User: Let's start with the surface the binder covers. On this cold-shock protein from Alphaproteobacteria it is mostly strand, with aromatic side chains set among lysines and charged loops alongside. The sequence shown may be one domain of the protein.
Target: MALGTVKWFSTTKGYGFIRPDEGARDIFVHITALRRSGLAGLVEGERVEFELTQDSEGKASATSLRLLASAPQDKGAPDPSGD
The binder is a nanobody of 114 residues.
Starting design: DVQLQESGGGLVQAGGSLRLSCAASGSSGPFDVWGWWRQAPGKEREFVARIFGEYFSELADSVKGRFTISIDSAENTLALQMNRLKPEDTAVYYCFAEDDDEYWGQGTQVTVSS

Structure prediction before any mutation:
């Protein structure tokens, strides 16, 4: 499991990126991986735990995501708007 | 400040091919998203193709099998190879990139005549 901070995410576009605590490259996350993890979306600055999954072609993405208790933020849900 | 400059547009007969290029300046890193949108006269701008980082690409259904998108990281350019062009592909093609912010090029005209 890896740790990171949400760089940005758009429920309208259906994807976003996570900045991992370790490593040089931002990690792609698709909305379907969020839904499989029981999440409707992500908010910039949220702390997340995730698995880094790599397919046979070397394409990496975040899966099995879980929100962590993080720095102060609004009371609103991580996904303030539906798609 | 990031700037996107498209090139390669022009007039071509139906069935022909064109290759569009988008050069990025003011940024040395790869964009999270880099792609192409188009706008025909009297229509809304529509998605054509994009690459997510350097990992995978997505194409609109209307251009699958005819268009190919790629990045030349050494020259920091995005390309769109357009084959078997149809009159309905006539539009201004805009380069689009996204990191923390969204960036748009000025557009390049593609005209496909029958």
């Amino acid at each position: 499991m890896a740790l990171g901070t949400v760089k940005w995410f758009s429920t309208t576009k259906g994807y976003g990126f996570i900045r991992p605590d370790e490593g040089a490259r931002d990690i792609f996350v698709h909305i379907t991986a969020l839904r499989r993890s029981g999440l409707a979306g992500l908010v910039e600055g949220e702390r997340v735990e995730f698995e880094l999954t790599q397919d046979s072609e070397g394409k990496a993405s975040a899966t099995s995501l879980r929100l962590l208790a993080s720095a102060p933020q609004d009371k609103g849900a991580p996904d303030p708007s539906g798609d | 400040d990031v700037q996107l400059q498209e090139s390669g547009g022009g007039l071509v007969q139906a069935g022909g091919s064109l290759r569009l290029s988008c050069a990025a300046s003011g940024s040395s890193g790869p964009f999270d998203v880099w792609g192409w949108w188009r706008q025909a006269p009297g229509k809304e701008r529509e998605f054509v193709a994009r690459i997510f980082g350097e990992y995978f690409s997505e194409l609109a259904d209307s251009v699958k099998g005819r268009f190919t998108i790629s990045i030349d990281s050494a020259e920091n350019t995005l390309a769109l190879q357009m084959n078997r062009l149809k009159p309905e592909d006539t539009a201004v093609y805009y380069c689009f990139a996204e990191d923390d912010d969204e960036y748009w090029g000025q557009g390049t005209q593609v005209t496909v005549s029958s």
What does that surface offer a binder?

Model: The target's Trp8, Tyr15, Phe17 and Phe28 offer aromatic surface. Its Lys7, Lys13, Lys59 and Arg25 invite acidic partners, while its Asp26, Glu44 and Glu57 would repel them. Both the structures and the changes in binding come from a computational model; nothing here is measured. Numbers run sequentially along each chain, not in an antibody scheme. For the starting design, the model does not settle on a trustworthy placement.

User: Then the first substitution is glutamine in place of Asp100, in the binder's CDR3 loop. The old contacts can't be read reliably, but Asp100 sits in a strongly acidic stretch. Give me a call: keep, cut, or indifferent?

Model: Keep; binding is predicted to improve. Gln100 now rests against the target's Trp8. A neutral side chain probably suits that aromatic ring better than a charged one. Gln100 carries forward into the working design.

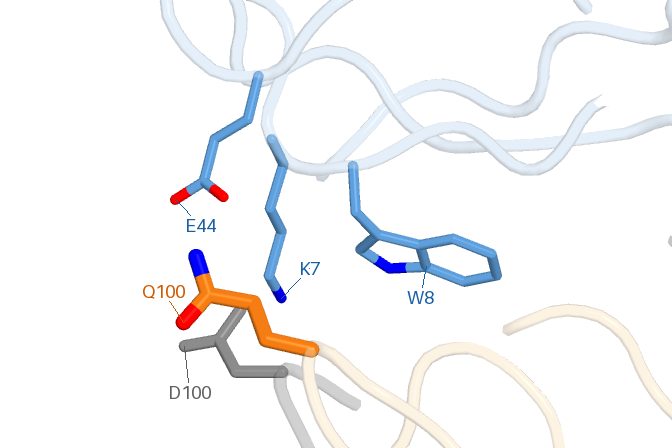
Glutamine in place of Asp100, with the old side chain gray, the new one orange, and the target's Lys7, Trp8 and Glu44 blue. Dashes in these pictures mark polar contacts in a single prediction; some don't hold up in repeat predictions, and the text doesn't count them.

User: Next is serine in place of Asp32, in CDR1. Asp32 forms a salt bridge with the target's Lys7, hydrogen-bonds to Trp8 and also touches Phe17, though it lies near the like-charged Asp26. Is the predicted effect on affinity positive, negative, or null?

Model: Negative, and by a large margin. The model no longer places the binder with confidence, so Ser32 has no contacts to report. Serine has no charge to pair with Lys7, which is the likely reason. Asp32 stays.

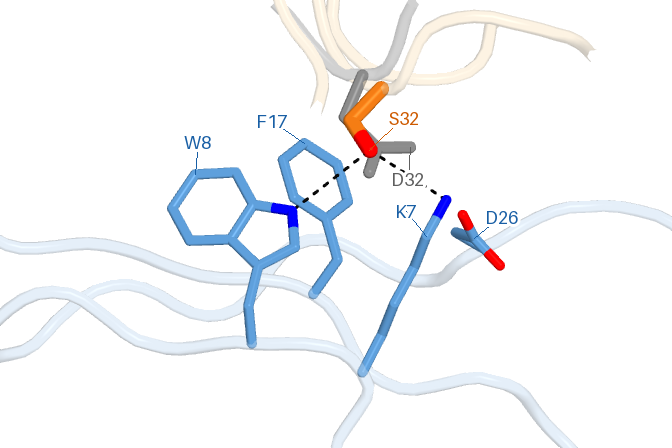
Serine in place of Asp32, near the target's Lys7, Trp8, Phe17 and Asp26.

User: Now three substitutions together in CDR2: tyrosine in place of Phe52, tryptophan in place of Tyr55 and tyrosine in place of Phe56. Phe52 packs against the target's Tyr15, Phe17 and Phe28; Tyr55 against Arg25 and Ala60; Phe56 against Phe28 and Lys59. Which direction does the predicted affinity move?

Model: Downward, and far. No dependable placement remains, so the new contacts are unknown. Two of the changes add a polar hydroxyl where Phe had met largely greasy surface, which may hurt, but the trio can't be separated. The working design is unchanged.

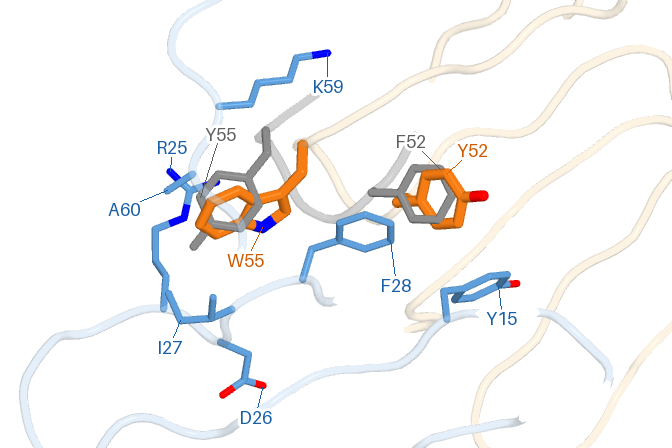
Tyrosine in place of Phe52 and tryptophan in place of Tyr55, near the target's Tyr15, Arg25, Phe28, Lys59 and Ala60.

User: Another trio: glutamate in place of Tyr55, tyrosine in place of Glu98 and isoleucine in place of Asp99. Tyr55 touches the target's Arg25 and Ala60. In CDR3, Glu98 forms a salt bridge with Lys13, hydrogen-bonds to Tyr15 and packs on Trp8, while the backbone of Asp99 hydrogen-bonds to Trp8. Keep, cut, or indifferent?

Model: Cut; binding is predicted to worsen greatly. The model finds no reliable pose for the variant. Losing the acid that faces Lys13 is a plausible contributor, though the blame can't be assigned among three changes. All three original residues remain.

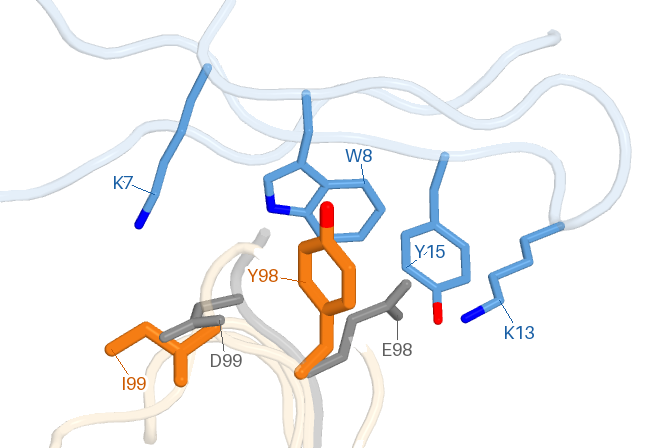
Tyrosine in place of Glu98 and isoleucine in place of Asp99, laid onto the earlier design's pose near the target's Lys7, Trp8, Lys13 and Tyr15.

User: Take leucine in place of Phe52 by itself. The phenyl ring lies against three target aromatics: Tyr15, Phe17 and Phe28. Is the expected effect on affinity positive, negative, or null?

Model: Negative, again strongly. The variant's placement is too uncertain to read contacts from. Leucine is still hydrophobic but smaller and not aromatic, so in this background it may fill the aromatic patch less well. Phe52 stays for now.

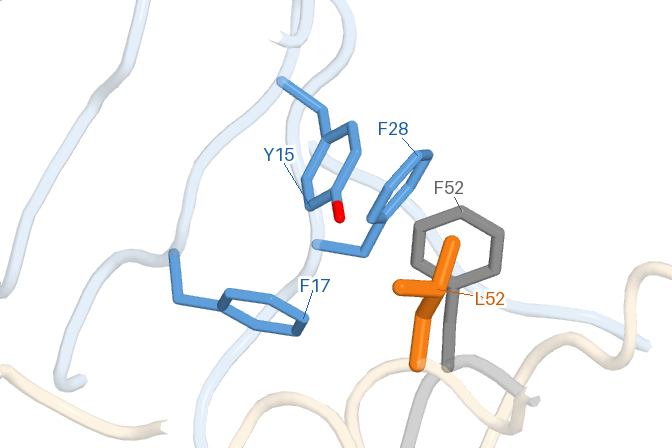
Leucine in place of Phe52, near the target's Tyr15, Phe17 and Phe28.

User: Back to CDR1, with tyrosine in place of Asp32. The aspartate still has its salt bridge to the target's Lys7, its hydrogen bond to Trp8 and its contact with Phe17. Which way should the modelled affinity go?

Model: Downward, plainly, though less drastically than with serine. Here too the model offers no firm pose. Tyrosine could in principle suit an aromatic surface, but it lacks the negative charge facing Lys7, and that probably matters more. Asp32 is retained.

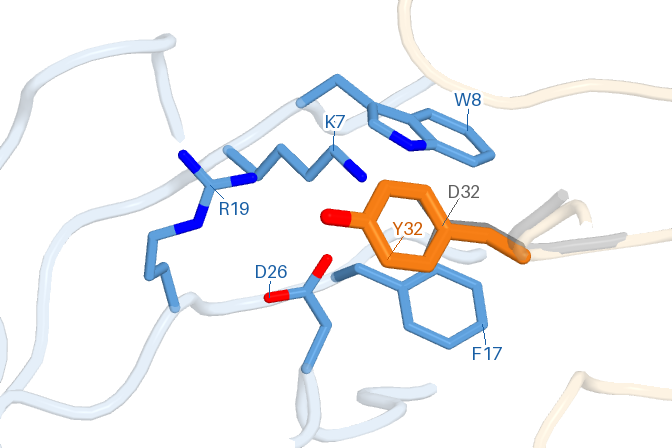
Tyrosine in place of Asp32, laid onto the earlier design's pose near the target's Lys7, Trp8, Phe17, Arg19 and Asp26.

User: A gentler one: threonine in place of Ser57, in CDR2. Ser57 makes only marginal contact with the target's Lys59. Keep, cut, or indifferent?

Model: Indifferent; predicted binding is flat. Thr57 has the same marginal contact with Lys59. One extra methyl group at a spot that does so little would be expected to change little. The working design keeps Ser57.

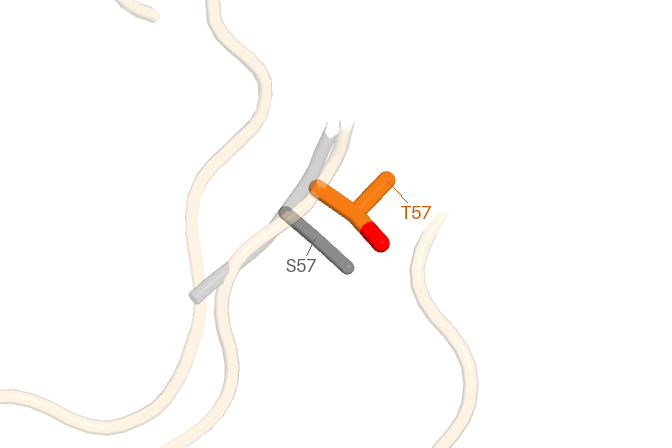
Threonine in place of Ser57, where no target residue is close enough to be drawn.

User: Now proline in place of Asp32, isoleucine in place of Glu54 and asparagine in place of Gln100. Asp32 holds the target's Lys7 and Trp8, Glu54 in CDR2 forms a salt bridge with Arg25, and Gln100 packs on Trp8. Is the predicted effect positive, negative, or null?

Model: Negative. The new side chains can't be placed with confidence. Two acids that faced basic target residues are gone together, a likely handicap, but the trial doesn't show how much each change costs. None is adopted.

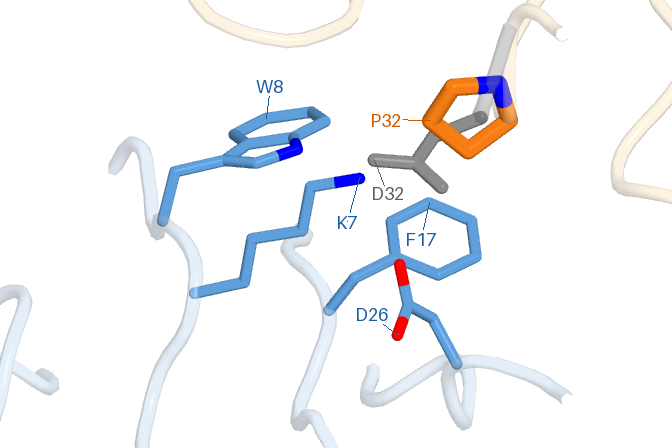
Proline in place of Asp32, laid onto the earlier design's pose near the target's Lys7, Trp8, Phe17 and Asp26.

User: Proline in place of Phe56, then. That CDR2 ring packs against the target's Phe28 and the side chain of Lys59. Which direction does the computed affinity take?

Model: Downward. No trustworthy pose emerges for Pro56. Proline gives up the aromatic ring and also stiffens the backbone, and either could be responsible. Phe56 stays.

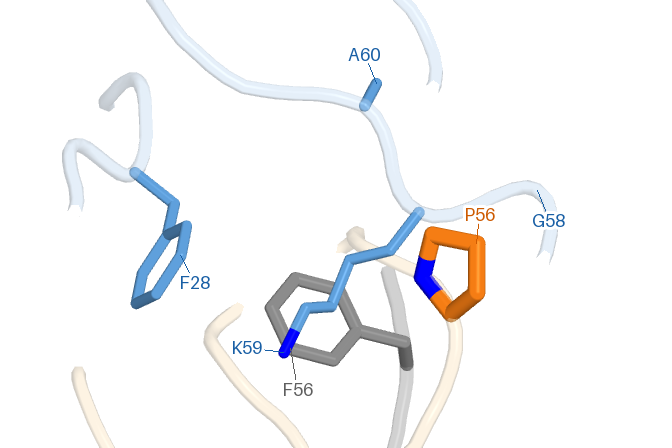
Proline in place of Phe56, near the target's Phe28, Gly58, Lys59 and Ala60.

User: What about asparagine in place of Tyr55, on its own? The tyrosine packs on the target's Arg25 and Ala60. Keep, cut, or indifferent?

Model: Keep; binding is predicted to improve. Asn55 gives up the contact with Arg25, but its side chain hydrogen-bonds to the backbone of Ala60 and still touches that residue. A small polar group probably suits exposed backbone better than a bulky ring. Asn55 joins Gln100 in the working design.

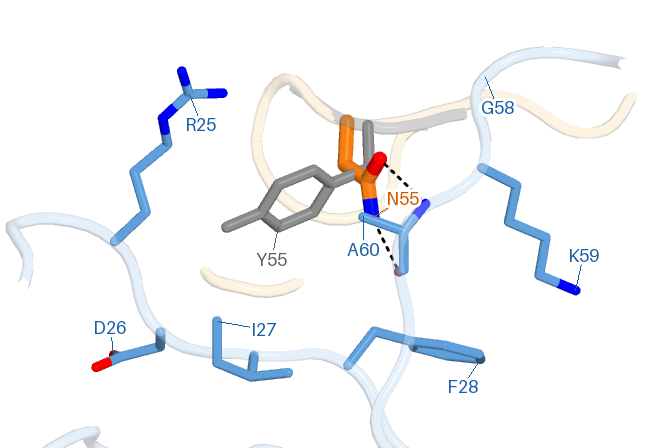
Asparagine in place of Tyr55, near the target's Arg25, Phe28, Gly58, Lys59 and Ala60.

User: On that design, valine in place of Asp32, isoleucine in place of Phe52 and tyrosine in place of Phe56. The old residues cover, in turn, the target's Lys7 and Trp8; its Tyr15, Phe17 and Phe28; and its Phe28 and Lys59. Is the predicted effect on affinity positive, negative, or null?

Model: Negative, and large. The model can't settle on how this variant sits. The charge opposite Lys7 and the ring at position 52 vanish together, so both are suspects and neither is proven. The working design stands.

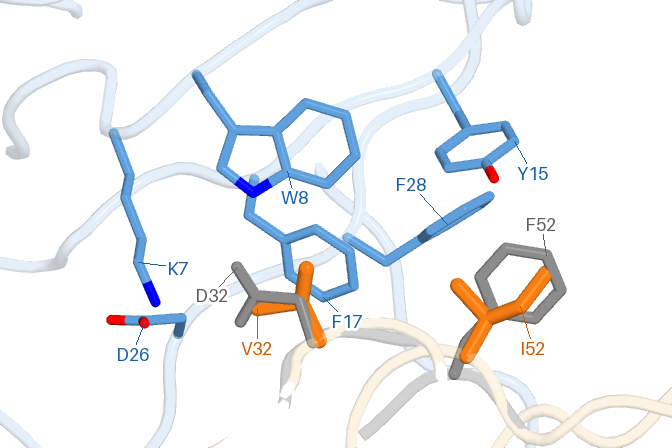
Valine in place of Asp32 and isoleucine in place of Phe52, laid onto the earlier design's pose near the target's Lys7, Trp8, Tyr15, Phe17 and Phe28.

User: This trio looks conservative: glutamate in place of Asp32, threonine in place of Asn55 and asparagine in place of Asp99. Asp32 pairs with the target's Lys7, Asn55 hydrogen-bonds to the backbone of Ala60, and the backbone of Asp99 hydrogen-bonds to Trp8. Which way does predicted affinity move?

Model: Downward, by a lot. No confident contacts survive to explain it. Glutamate keeps the negative charge but is longer, so charge alone may not be enough at position 32; the other two changes could equally be at fault. All three are dropped.

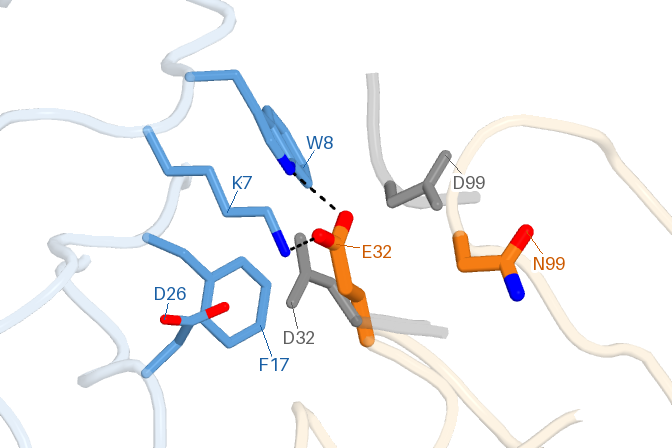
Glutamate in place of Asp32 and asparagine in place of Asp99, near the target's Lys7, Trp8, Phe17 and Asp26.

User: Valine in place of Asp32 alone, then. The aspartate's partners are as before: the target's Lys7, Trp8 and Phe17. Keep, cut, or indifferent?

Model: Cut; binding is predicted to worsen severely. The pose is again unreliable. Valine can neither pair with Lys7 nor hydrogen-bond through its side chain to Trp8, a likely reason for the drop. Asp32 remains.

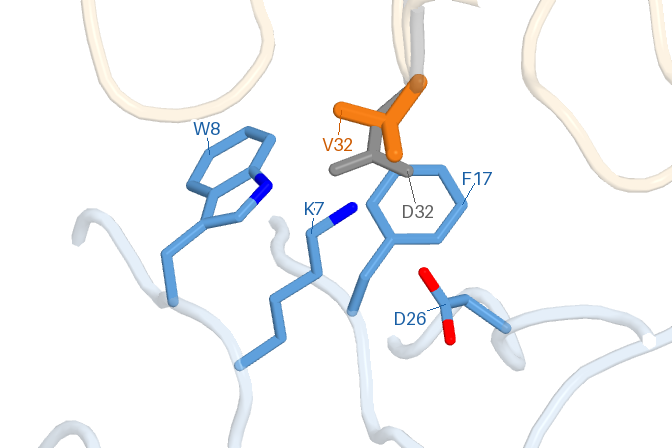
Valine in place of Asp32, laid onto the earlier design's pose near the target's Lys7, Trp8, Phe17 and Asp26.

User: Next, methionine in place of Phe31, leucine in place of Phe52 and tyrosine in place of Ser57. Phe31, in CDR1, and Ser57 have no steady target contact, while Phe52 packs on the target's Tyr15, Phe17 and Phe28. Is the expected effect positive, negative, or null?

Model: Positive. Leu52 keeps Tyr15 and Phe28 but loses Phe17, which the binder's Val33 now touches. Tyr57 packs on Lys59 and hydrogen-bonds to it through its backbone; Met31 still has no steady contact. The new contact at Tyr57 may help, but the gain belongs to the trio. Met31, Leu52 and Tyr57 all carry forward.

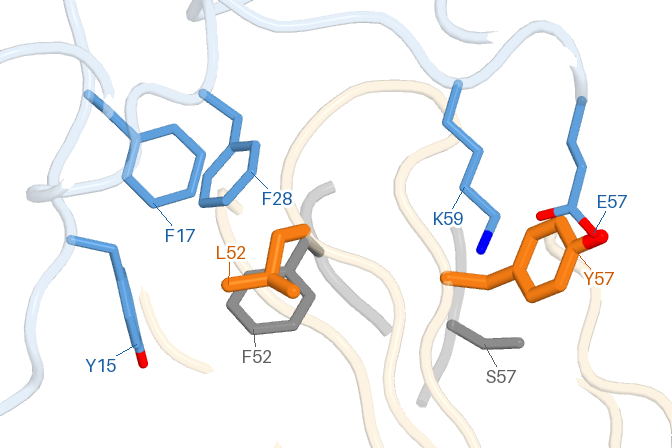
Leucine in place of Phe52 and tyrosine in place of Ser57, near the target's Tyr15, Phe17, Phe28, Glu57 and Lys59.

User: With that background changed, try serine in place of Asp32 again. Asp32 keeps its salt bridge to the target's Lys7 and hydrogen bond to Trp8, and touches Phe17 and the like-charged Asp26. Which direction does the modelled affinity go?

Model: Downward, plainly. This time there is a pose to read: Ser32 hydrogen-bonds to Lys7, Trp8 and Asp26. Yet the salt bridge is gone, and the binder's Asn55 and Tyr57 no longer pack on Lys59. Hydrogen bonds probably don't make up for the lost charge pairing. Asp32 stays.

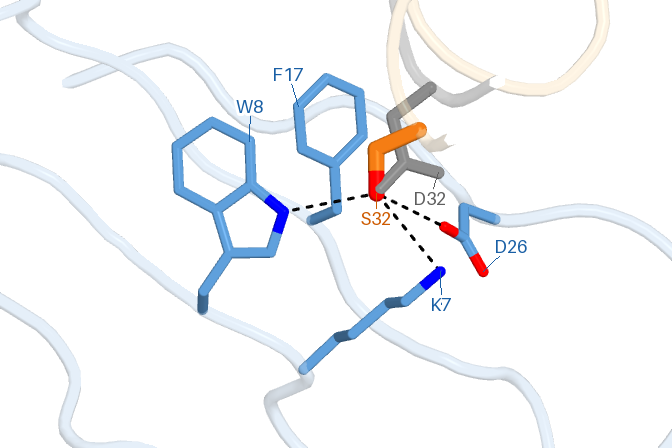
Serine in place of Asp32, near the target's Lys7, Trp8, Phe17 and Asp26.

User: And tyrosine in place of Asn55, restoring the starting residue at that position? Asn55 now hydrogen-bonds to the backbone of the target's Gly58 and Ala60 and packs on Lys59. Keep, cut, or indifferent?

Model: Cut; binding is predicted to worsen greatly. Tyr55 packs on Lys59 and Ala60 but loses both backbone hydrogen bonds, and the binder's Gln100 loses its own to the backbone of Lys7. Bulk seems a poor trade for polar contact here. Asn55 is kept.

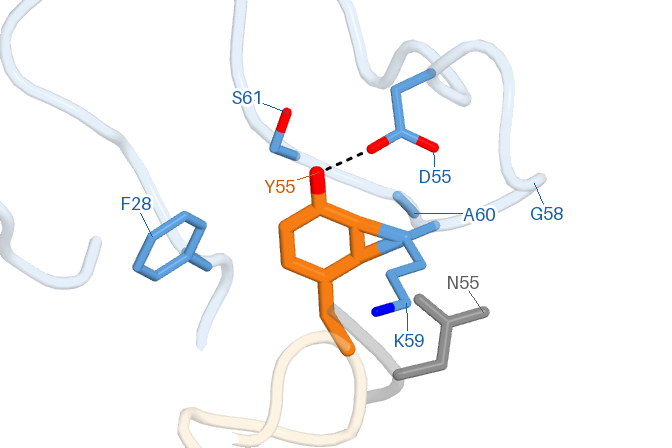
Tyrosine in place of Asn55, near the target's Phe28, Gly58, Lys59, Ala60 and Ser61.

User: So which design stands as the best?

Model: The one carrying Met31, Leu52, Asn55, Tyr57 and Gln100. It is predicted to bind far better than the start, with moderate confidence in its interface; whether it really binds is unknown.
Final design: DVQLQESGGGLVQAGGSLRLSCAASGSSGPMDVWGWWRQAPGKEREFVARILGENFYELADSVKGRFTISIDSAENTLALQMNRLKPEDTAVYYCFAEDQDEYWGQGTQVTVSS

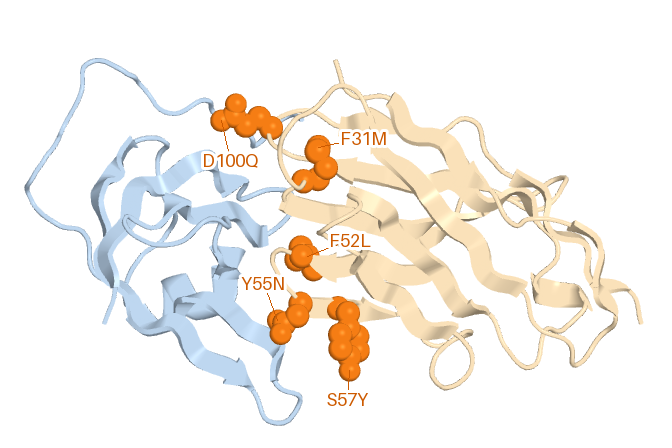
The whole final complex, with the target pale blue, the binder pale orange, and the side chains that differ from the start shown as orange spheres.

User: What does this target want from a binder?

Model: The predictions favor an acid at position 32, specifically aspartate, facing the target's Lys7 and Trp8. Serine, tyrosine and valine each lose on their own; proline and glutamate were tried only in company. Glu98, opposite Lys13, looks valuable too, but was replaced only alongside other changes.

Position 52 calls for a hydrophobic side chain against Tyr15 and Phe28. Which one depends on context: leucine loses alone in an earlier background, yet belongs to a winning trio later. At 56, the predictions favor phenylalanine against Phe28 and Lys59. Proline hurts there, while tyrosine was never isolated.

Position 55 favors small, polar asparagine, which reaches the backbone of Gly58 and Ala60. Going from tyrosine to asparagine helps, and going back hurts. Position 57 tolerates threonine, and tyrosine there may add contact with Lys59. At 100, glutamine is favored over aspartate, beside Trp8.

What to avoid, on these predictions, is removing the charge at 32, putting a bulky ring at 55, or placing proline at 56.